The target was a VapC family toxin of a type II toxin-antitoxin system, from Gemmatimonas sp.

Target sequence: MAPGSLHESQAHEQVWTVTRVVIDTGPLVALLNRRDRQHAWVREVLDAVEPPIFTCEAVVSEACFRLGRLDGGPDAALQLIASDVLKIDFRMLPETAAVEGLMRKFANVPMSLADACLVRMTELDA

Starting minibinder: MKKIYKFELNGRKIIYVTDIDFESPEEIKEKLKKIKEKLNLTDSELIFLLAKNAFVSVNLPSGSEIISLPR

In silico complex, binder last:
Amino acid sequence: MAPGSLHESQAHEQVWTVTRVVIDTGPLVALLNRRDRQHAWVREVLDAVEPPIFTCEAVVSEACFRLGRLDGGPDAALQLIASDVLKIDFRMLPETAAVEGLMRKFANVPMSLADACLVRMTELDA
Amino acid sequence: MKKIYKFELNGRKIIYVTDIDFESPEEIKEKLKKIKEKLNLTDSELIFLLAKNAFVSVNLPSGSEIISLPR
Repeated sequence: MAPGSLHESQAHEQVWTVTRVVIDTGPLVALLNRRDRQHAWVREVLDAVEPPIFTCEAVVSEACFRLGRLDGGPDAALQLIASDVLKIDFRMLPETAAVEGLMRKFANVPMSLADACLVRMTELDA
Repeated sequence: MKKIYKFELNGRKIIYVTDIDFESPEEIKEKLKKIKEKLNLTDSELIFLLAKNAFVSVNLPSGSEIISLPR
């Protein structure tokens, strides 16, 4: 039971309204390809998440490439953006140095450009 | 097969899906803390490394998390 600090409690009562979900290439592809082994799981997870879902252009590019084997696959990814279900709120240009630094630090893993952009997105949310 | 561990790391709720057997979520947290310190990682960098090997799906009261599939 929440204490009676209404002005502070109300500021954080809508925890779900500040929750922001960032999606990587794999889940995005799985969402859009009904034959993907993880399709049902991703659908279940994302059905509980209120749109929009956030990502970056590097992820969309990778997803479109992987979905190219499906008739209408890349179109479906773009339609998620057009319908505001998937939103791109990351601008790489001002973040290029940070992204490069991440890719260099994790070159042995490795970290792709999409990976680095996603990591940078979560750093900026702090 | 896939095992699901739920734990909290620095105020972030983590759902870690892995083939690895851990005895408890506390064992996972302890190992992650050691890795973070040894490699001088931020929380975001640590989450990336987790996502590289497993599904990561998290809901946070005040932040965002990466949902990723293993390759």

All structures and outcomes here were computed rather than measured, so the effect of each mutation is a prediction.

## Mutant 1

S44Y + L49I + N59R lost to the incumbent, the starting design, in predicted binding. The mutations lay in the binder's second helix (44 and 49) and third strand (59). Neither sequence settled reliably on the target, so no contacts could explain the decline.

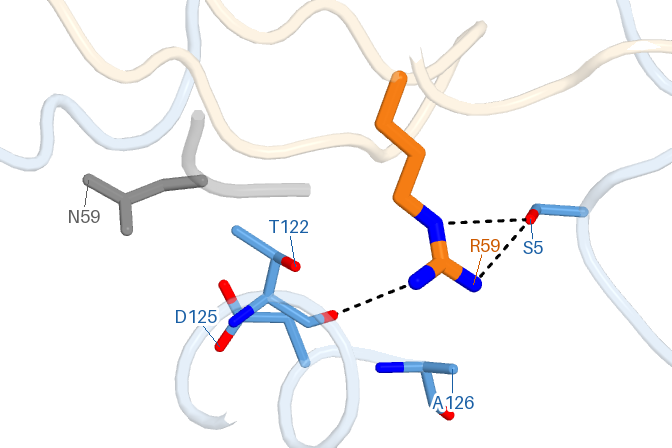
N59R near target Thr122 and Asp125, with the old binder laid onto the new pose; old side chains are gray, new ones orange and target residues blue. Here and below, any dashes link polar atoms that lie close in one sampled model; the text counts only contacts that most of the models share.

## Mutant 2

Under F55I + L69F, predicted affinity stayed about the same. The mutations removed an aromatic ring from the binder's third strand and added one to its C-terminal loop. The binder's placement remained uncertain, and the starting design was kept.

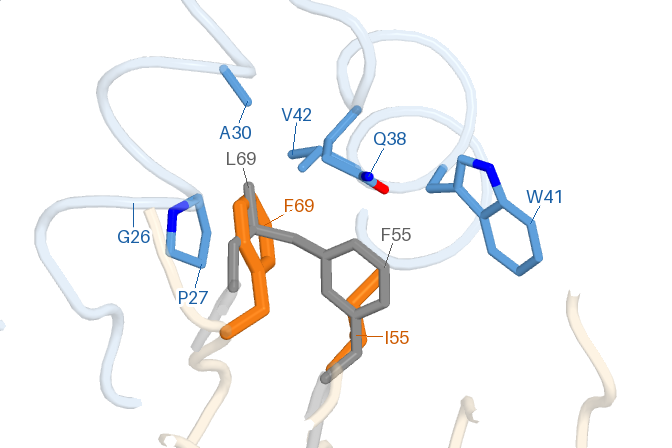
L69F and F55I with target Pro27, Gln38, Trp41 and Val42.

## Mutant 3

S44A + E65L shifted predicted binding upward, and the mutant became the incumbent. A credible complex now emerged. Ala44, in the binder's second helix, rested against target Thr122. Leu65, in its fourth strand, packed against target Trp16 and Val21 and formed backbone hydrogen bonds with Arg20 and Val22.

Replacing charged glutamate with leucine plausibly let this strand pair with the target's along a hydrophobic surface, although the two mutations were not tested separately.

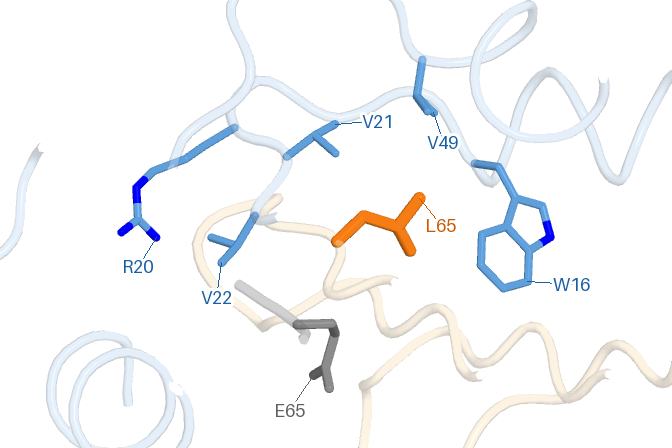
E65L with target Trp16, Arg20, Val21 and Val22, the old binder laid onto the new pose.

## Mutant 4

R12Y + N59Q + L69F held a large predicted advantage over the incumbent and replaced it. Binder Leu69 had lain against target Gly26, Pro27, Gln38 and Val42; the broader Phe69 also reached Trp41. Where Asn59 had only grazed the target, the longer Gln59 packed against Trp16 and hydrogen-bonded to the Thr17 backbone. Tyr12, in the second strand, made no lasting contact, and Arg12 had made little.

Positions 59 and 69 therefore seemed the likelier contributors. L69F had brought no gain in mutant 2, perhaps because it needed an already docked binder.

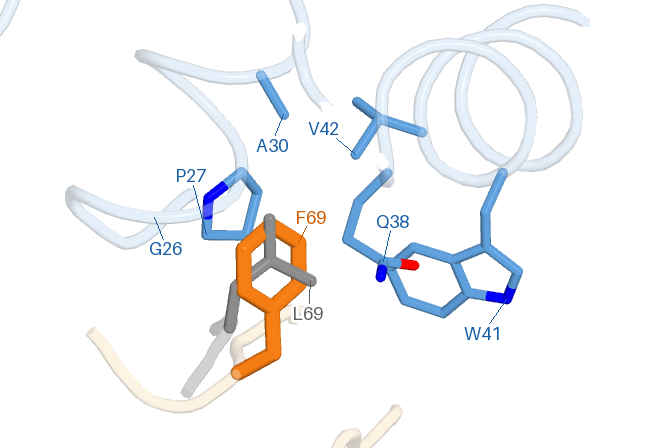
L69F with target Gly26, Pro27, Gln38, Trp41 and Val42.

## Mutant 5

With I35T + F55I, modelled affinity rose, and both mutations were carried forward. Binder Phe55 had touched only target Gln38, whereas Ile55 also reached Trp41, suggesting that a compact, branched side chain fitted better there. Position 35, in the first helix, had no persistent target contact before or after.

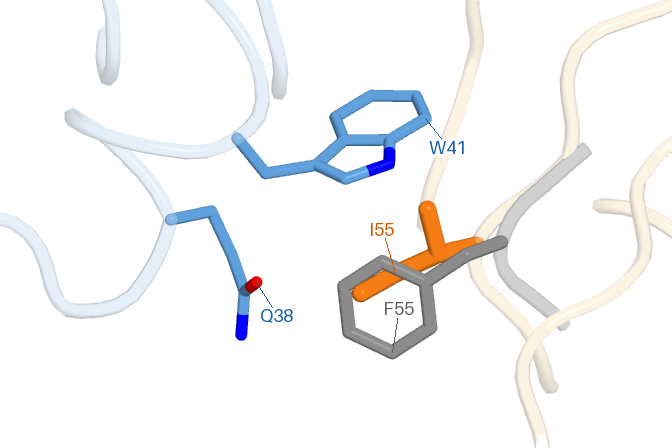
F55I with target Gln38 and Trp41.

## Mutant 6

For I55Y + S64I, predicted binding pointed sharply downward, and the incumbent stayed. Binder Tyr55 kept target Gln38 but lost Trp41, resembling the earlier phenylalanine. In the fourth strand, Ser64 had hydrogen-bonded to target Asp125; Ile64 merely pressed against Asp125 and Arg20. Placing a hydrocarbon beside two charged groups probably cost something, and binder Ile67 also lost contact with target Ile23.

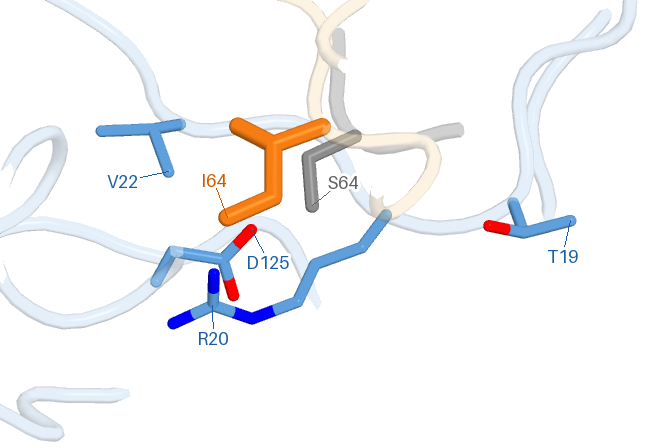
S64I with target Thr19, Arg20, Val22 and Asp125.

## Mutant 7

K13Y + I28L + A54G beat the incumbent in predicted binding and took its place. Binder Lys13, in the second strand, had made no stable contact. Tyr13 packed against target Glu13, Val15 and Trp16 and hydrogen-bonded to Glu13, using both its ring and its capacity for polar bonding. Nearby, binder Lys6 gained a salt bridge to target Glu13, and Ile15 met His12 and Glu13, although Gln59 lost its bond to Thr17.

Positions 28 (first helix) and 54 (a loop) stayed clear of the target, making Tyr13 the likeliest, though unproven, cause.

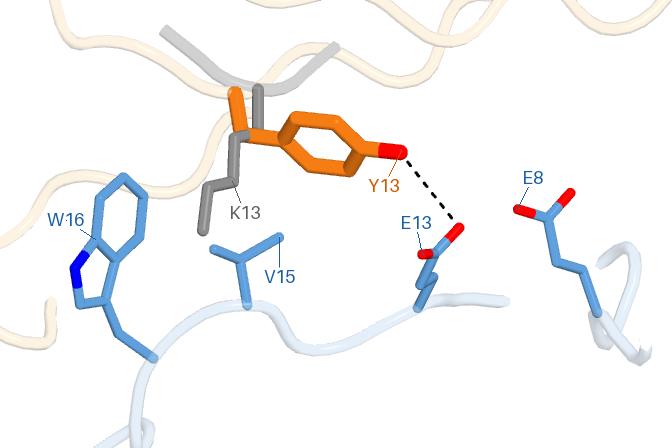
K13Y with target Glu13, Val15 and Trp16.

## Mutant 8

Under F48L + L65I + I67L, expected affinity fell steeply, and the mutant was dropped. Binder Phe48, in the second helix, had spanned target Phe106, Val109, Met111, Asp115 and Val119; the smaller leucine reached only the last two.

The fourth strand kept its backbone pairing at 65 and 67, but Ile65 traded target Val18 and Val21 for Thr19, and Leu67 lost the packing against Val21, Ile23, Pro27 and Trp41. Pairing alone apparently could not make up for lost hydrophobic contact.

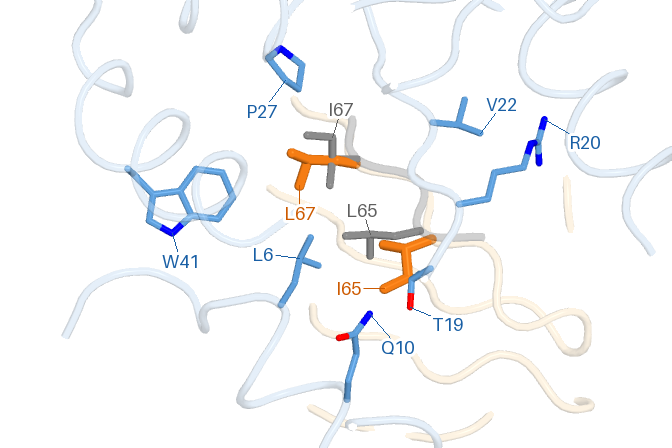
I67L and L65I with target Thr19, Arg20, Val22, Pro27 and Trp41.

## Mutant 9

E45Q + P61I + R71E sent predicted binding far downward and was rejected. In the binder's second helix, Gln45 replaced a salt bridge to target Lys105 with a hydrogen bond, while turning an unfavorable charge pairing with Glu123 into another. Ile61, in a loop, touched target Trp16 as proline had. At the C-terminus, Glu71 exchanged one like-charged neighbor, target Arg66, for another, Glu62.

The lost salt bridge or lost proline rigidity may have mattered, but these mixed changes did not clearly explain so large a drop.

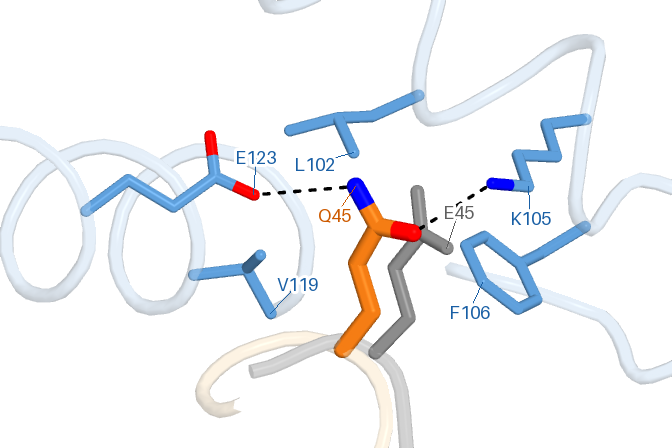
E45Q with target Leu102, Lys105, Phe106 and Glu123.

## Mutant 10

F48V + S64K trailed the incumbent by a wide margin in predicted binding and was not kept. Binder Val48 touched target Asp115, Leu118 and Val119 but, like leucine, missed Phe106, Val109 and Met111.

Binder Ser64 had by now been hydrogen-bonding to both target Arg20 and Asp125. Lys64 formed a salt bridge with Asp125 but brought a positive charge close to Arg20. A small, neutral hydroxyl probably suited this site because it could serve both partners.

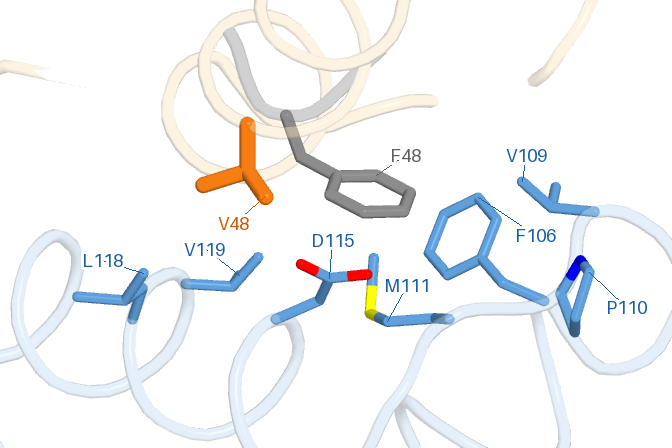
F48V with target Phe106, Val109, Met111, Asp115 and Val119.

## Mutant 11

With I67F + F69H, computed affinity dropped markedly, leaving the incumbent in place. Binder Phe67 kept its backbone bonds, Pro27 and Trp41, but left target Val21 and Ile23 for Val42, Val45 and Leu46. The smaller, more polar His69 touched only Gly26 and Pro27, giving up Ala30, Gln38, Trp41 and Val42. Moving the large hydrophobic ring from 69 to 67 seemed a poor exchange.

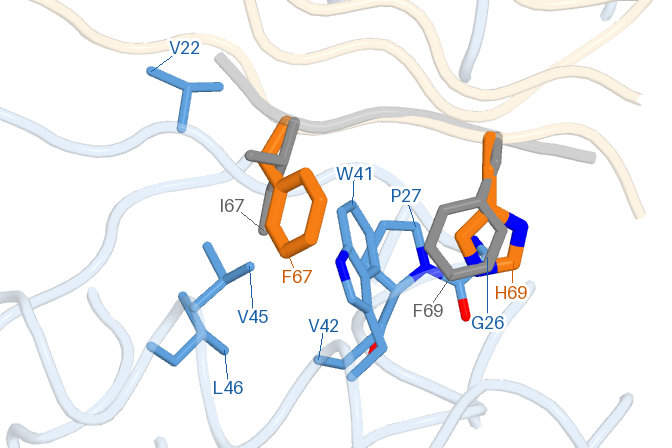
I67F and F69H with target Gly26, Pro27, Trp41, Val42 and Val45.

## Mutant 12

Y13F + Q59F + I67L left predicted binding essentially level, so the incumbent remained. Binder Phe13 lost the hydrogen bond to target Glu13 but packed against His12 and Trp16. Phe59 gave up glutamine's bonds to the backbone of target Glu13, Val15 and Trp16, and lay against Trp16 and Val18. Packing may have offset the lost polar contacts.

This time binder Leu67 retained target Val21, Ile23 and Pro27, exchanging Trp41 for Val45. That suggested I67L alone had not caused the decline of mutant 8.

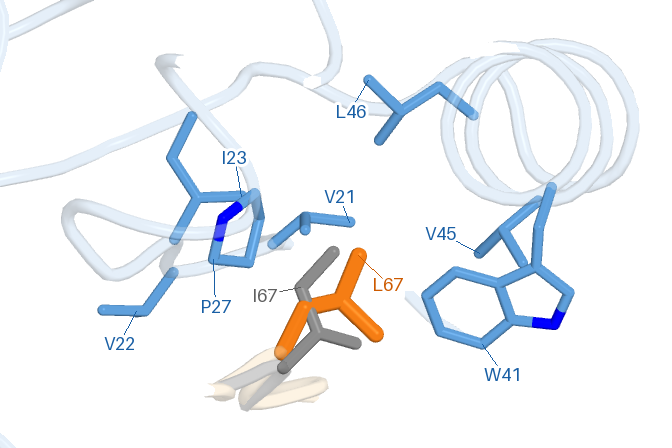
I67L with target Val21, Ile23, Pro27, Trp41 and Val45.

## Mutant 13

Against F48L + F69R, the incumbent kept a large predicted advantage. The mutant had no dependable docking position, so its contacts could not be read. It removed two rings at once: binder Phe48 from the patch around target Phe106, and Phe69 from the one around Trp41. Arginine was probably ill suited to that largely nonpolar surface.

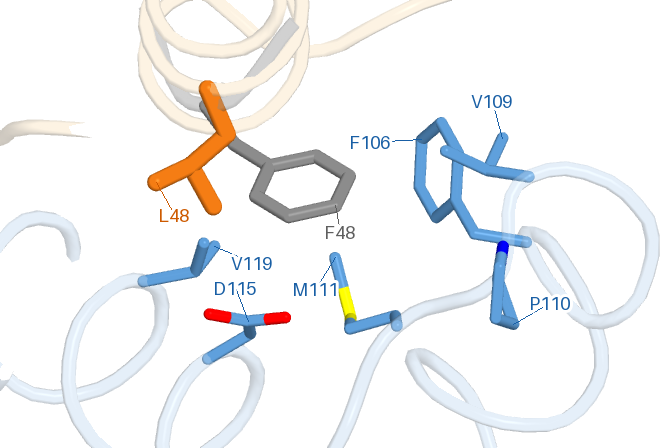
F48L with target Phe106, Val109 and Met111, the mutant laid onto the incumbent's pose.

## Mutant 14

Under I67N + F69Y + R71K, modelled affinity declined greatly, and the mutant was set aside. Polar Asn67 preserved the binder's strand pairing but none of isoleucine's packing. Tyr69 hydrogen-bonded to the backbone of target Gly26 while losing Ala30, Trp41 and Val42. Lys71 left target Arg66 and formed salt bridges with Asp24, Glu62 and Asp115. The new polar bonds apparently could not repay the loss of buried hydrophobic surface.

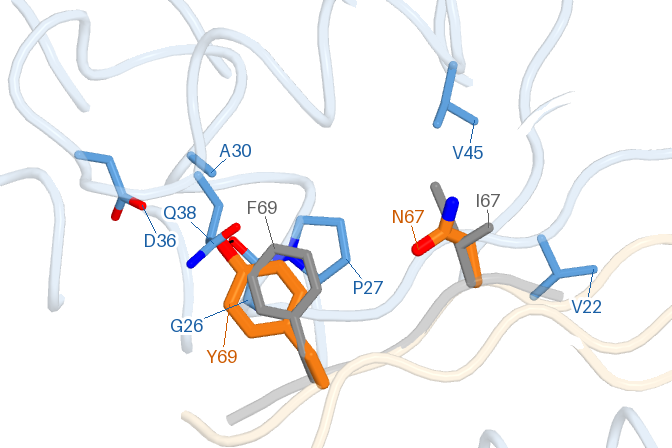
F69Y and I67N with target Val22, Gly26, Pro27 and Gln38.

## Mutant 15

For L39V + F48E + L60F, the predicted direction of binding was strongly downward, and the incumbent stood. No trustworthy complex formed. Binder Leu39, in the first helix, had only brushed target Lys105, and Leu60, in the third strand, had rested against Asp125. F48E was the most suspect mutation, since it would put a negative charge among hydrophobic target residues and beside Asp115, but it was not tested alone.

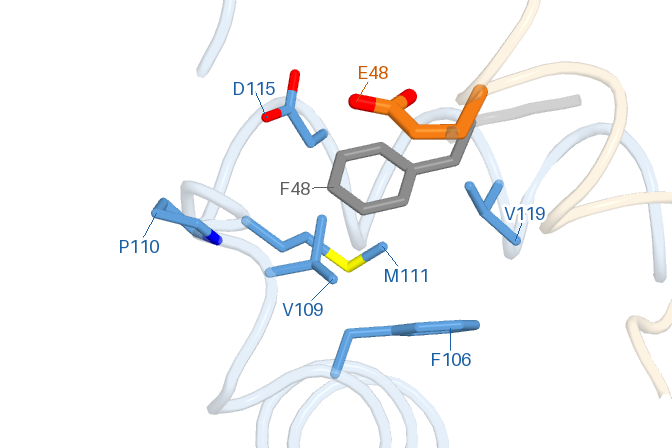
F48E with target Phe106, Val109, Met111, Asp115 and Val119.

## Mutant 16

Y16P + A44S + S68N fell far behind the incumbent in predicted binding and was discarded. The binder shifted on the target. Its Ser44 hydrogen-bonded to target Thr122, where alanine had packed, and touched Glu123. In the fourth strand, Asn68 lost serine's hydrogen bond to target Asp24 and only skimmed Pro27.

Binder position 16 had no steady target contact either way, but proline lacks a backbone NH and may have distorted the second strand. Consistent with this, binder Lys6 and Ile15 lost their contacts with target Glu13.

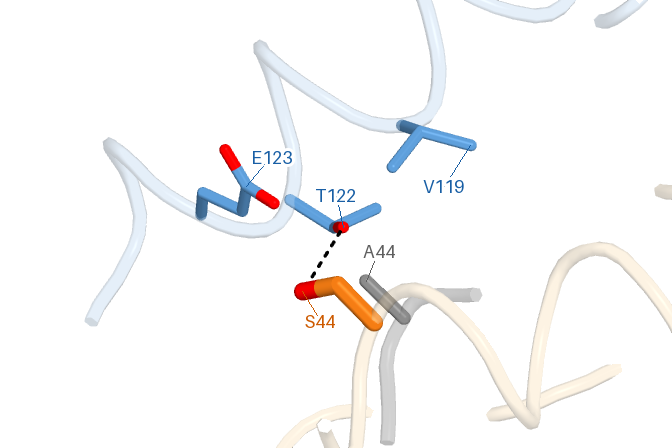
A44S with target Val119, Thr122 and Glu123.

## Mutant 17

With A44S + L49I + P61S, expected affinity moved far downward, and the incumbent was retained. The binder could no longer be placed with confidence. Its Ala44 had packed against target Thr122, Leu49 against Phe106 and Val109, and Pro61 against Trp16. Serine and isoleucine favor helices less than alanine and leucine do, and Ser61 may have loosened its loop, but no single cause could be assigned.

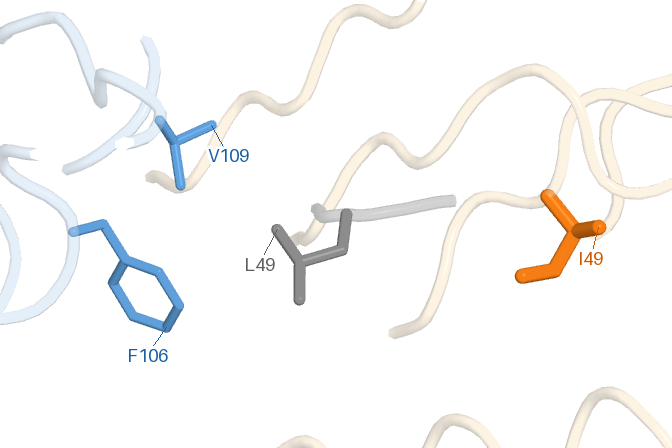
L49I with target Phe106 and Val109, the mutant laid onto the incumbent's pose.

## The resulting design

Mutant 7 was the best overall, with a confidently modelled interface and far better predicted binding than the start. It carried R12Y + K13Y + I28L + I35T + S44A + A54G + F55I + N59Q + E65L + L69F.

Final sequence: MKKIYKFELNGYYIIYVTDIDFESPEELKEKLKKTKEKLNLTDAELIFLLAKNGIVSVQLPSGSLIISFPR

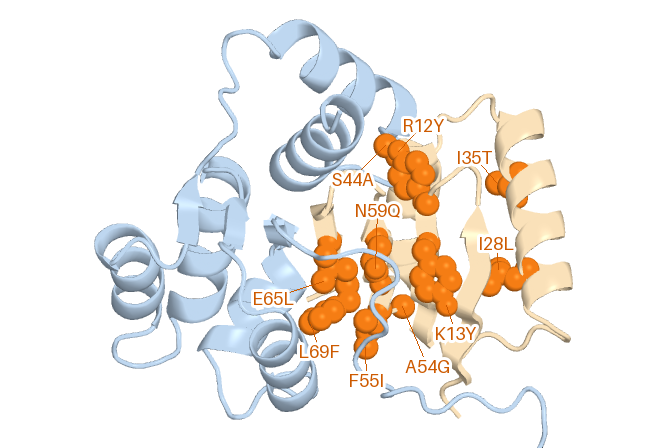
The whole final complex, with the target pale blue, the binder pale orange and side chains that differ from the start as orange spheres.

The predictions favored a binder strand paired with target Thr19 to Asp24 and supported by hydrophobic side chains: leucine at 65 and isoleucine, or possibly leucine, at 67. Serines at 64 and 68 supplied hydrogen bonds to the target's charged Arg20, Asp125 and Asp24.

They also favored two phenylalanines, binder Phe48 against target Phe106, Val109 and Met111, and Phe69 against Pro27, Trp41 and Val42. Ala44, Glu45 and Leu49 supported the first patch, and Ile55 the second. Along target Glu13 to Trp16, the preferred design used Tyr13, Gln59 and Pro61, though phenylalanines at 13 and 59 appeared tolerable.

Since mutations always came in groups, individual preferences remained inferences. The predictions argued against smaller or charged residues at binder position 48, more polar ones at 69, asparagine or phenylalanine at 67, larger ones at 64, and proline within the second strand. New salt bridges did not rescue mutants that had given up hydrophobic packing.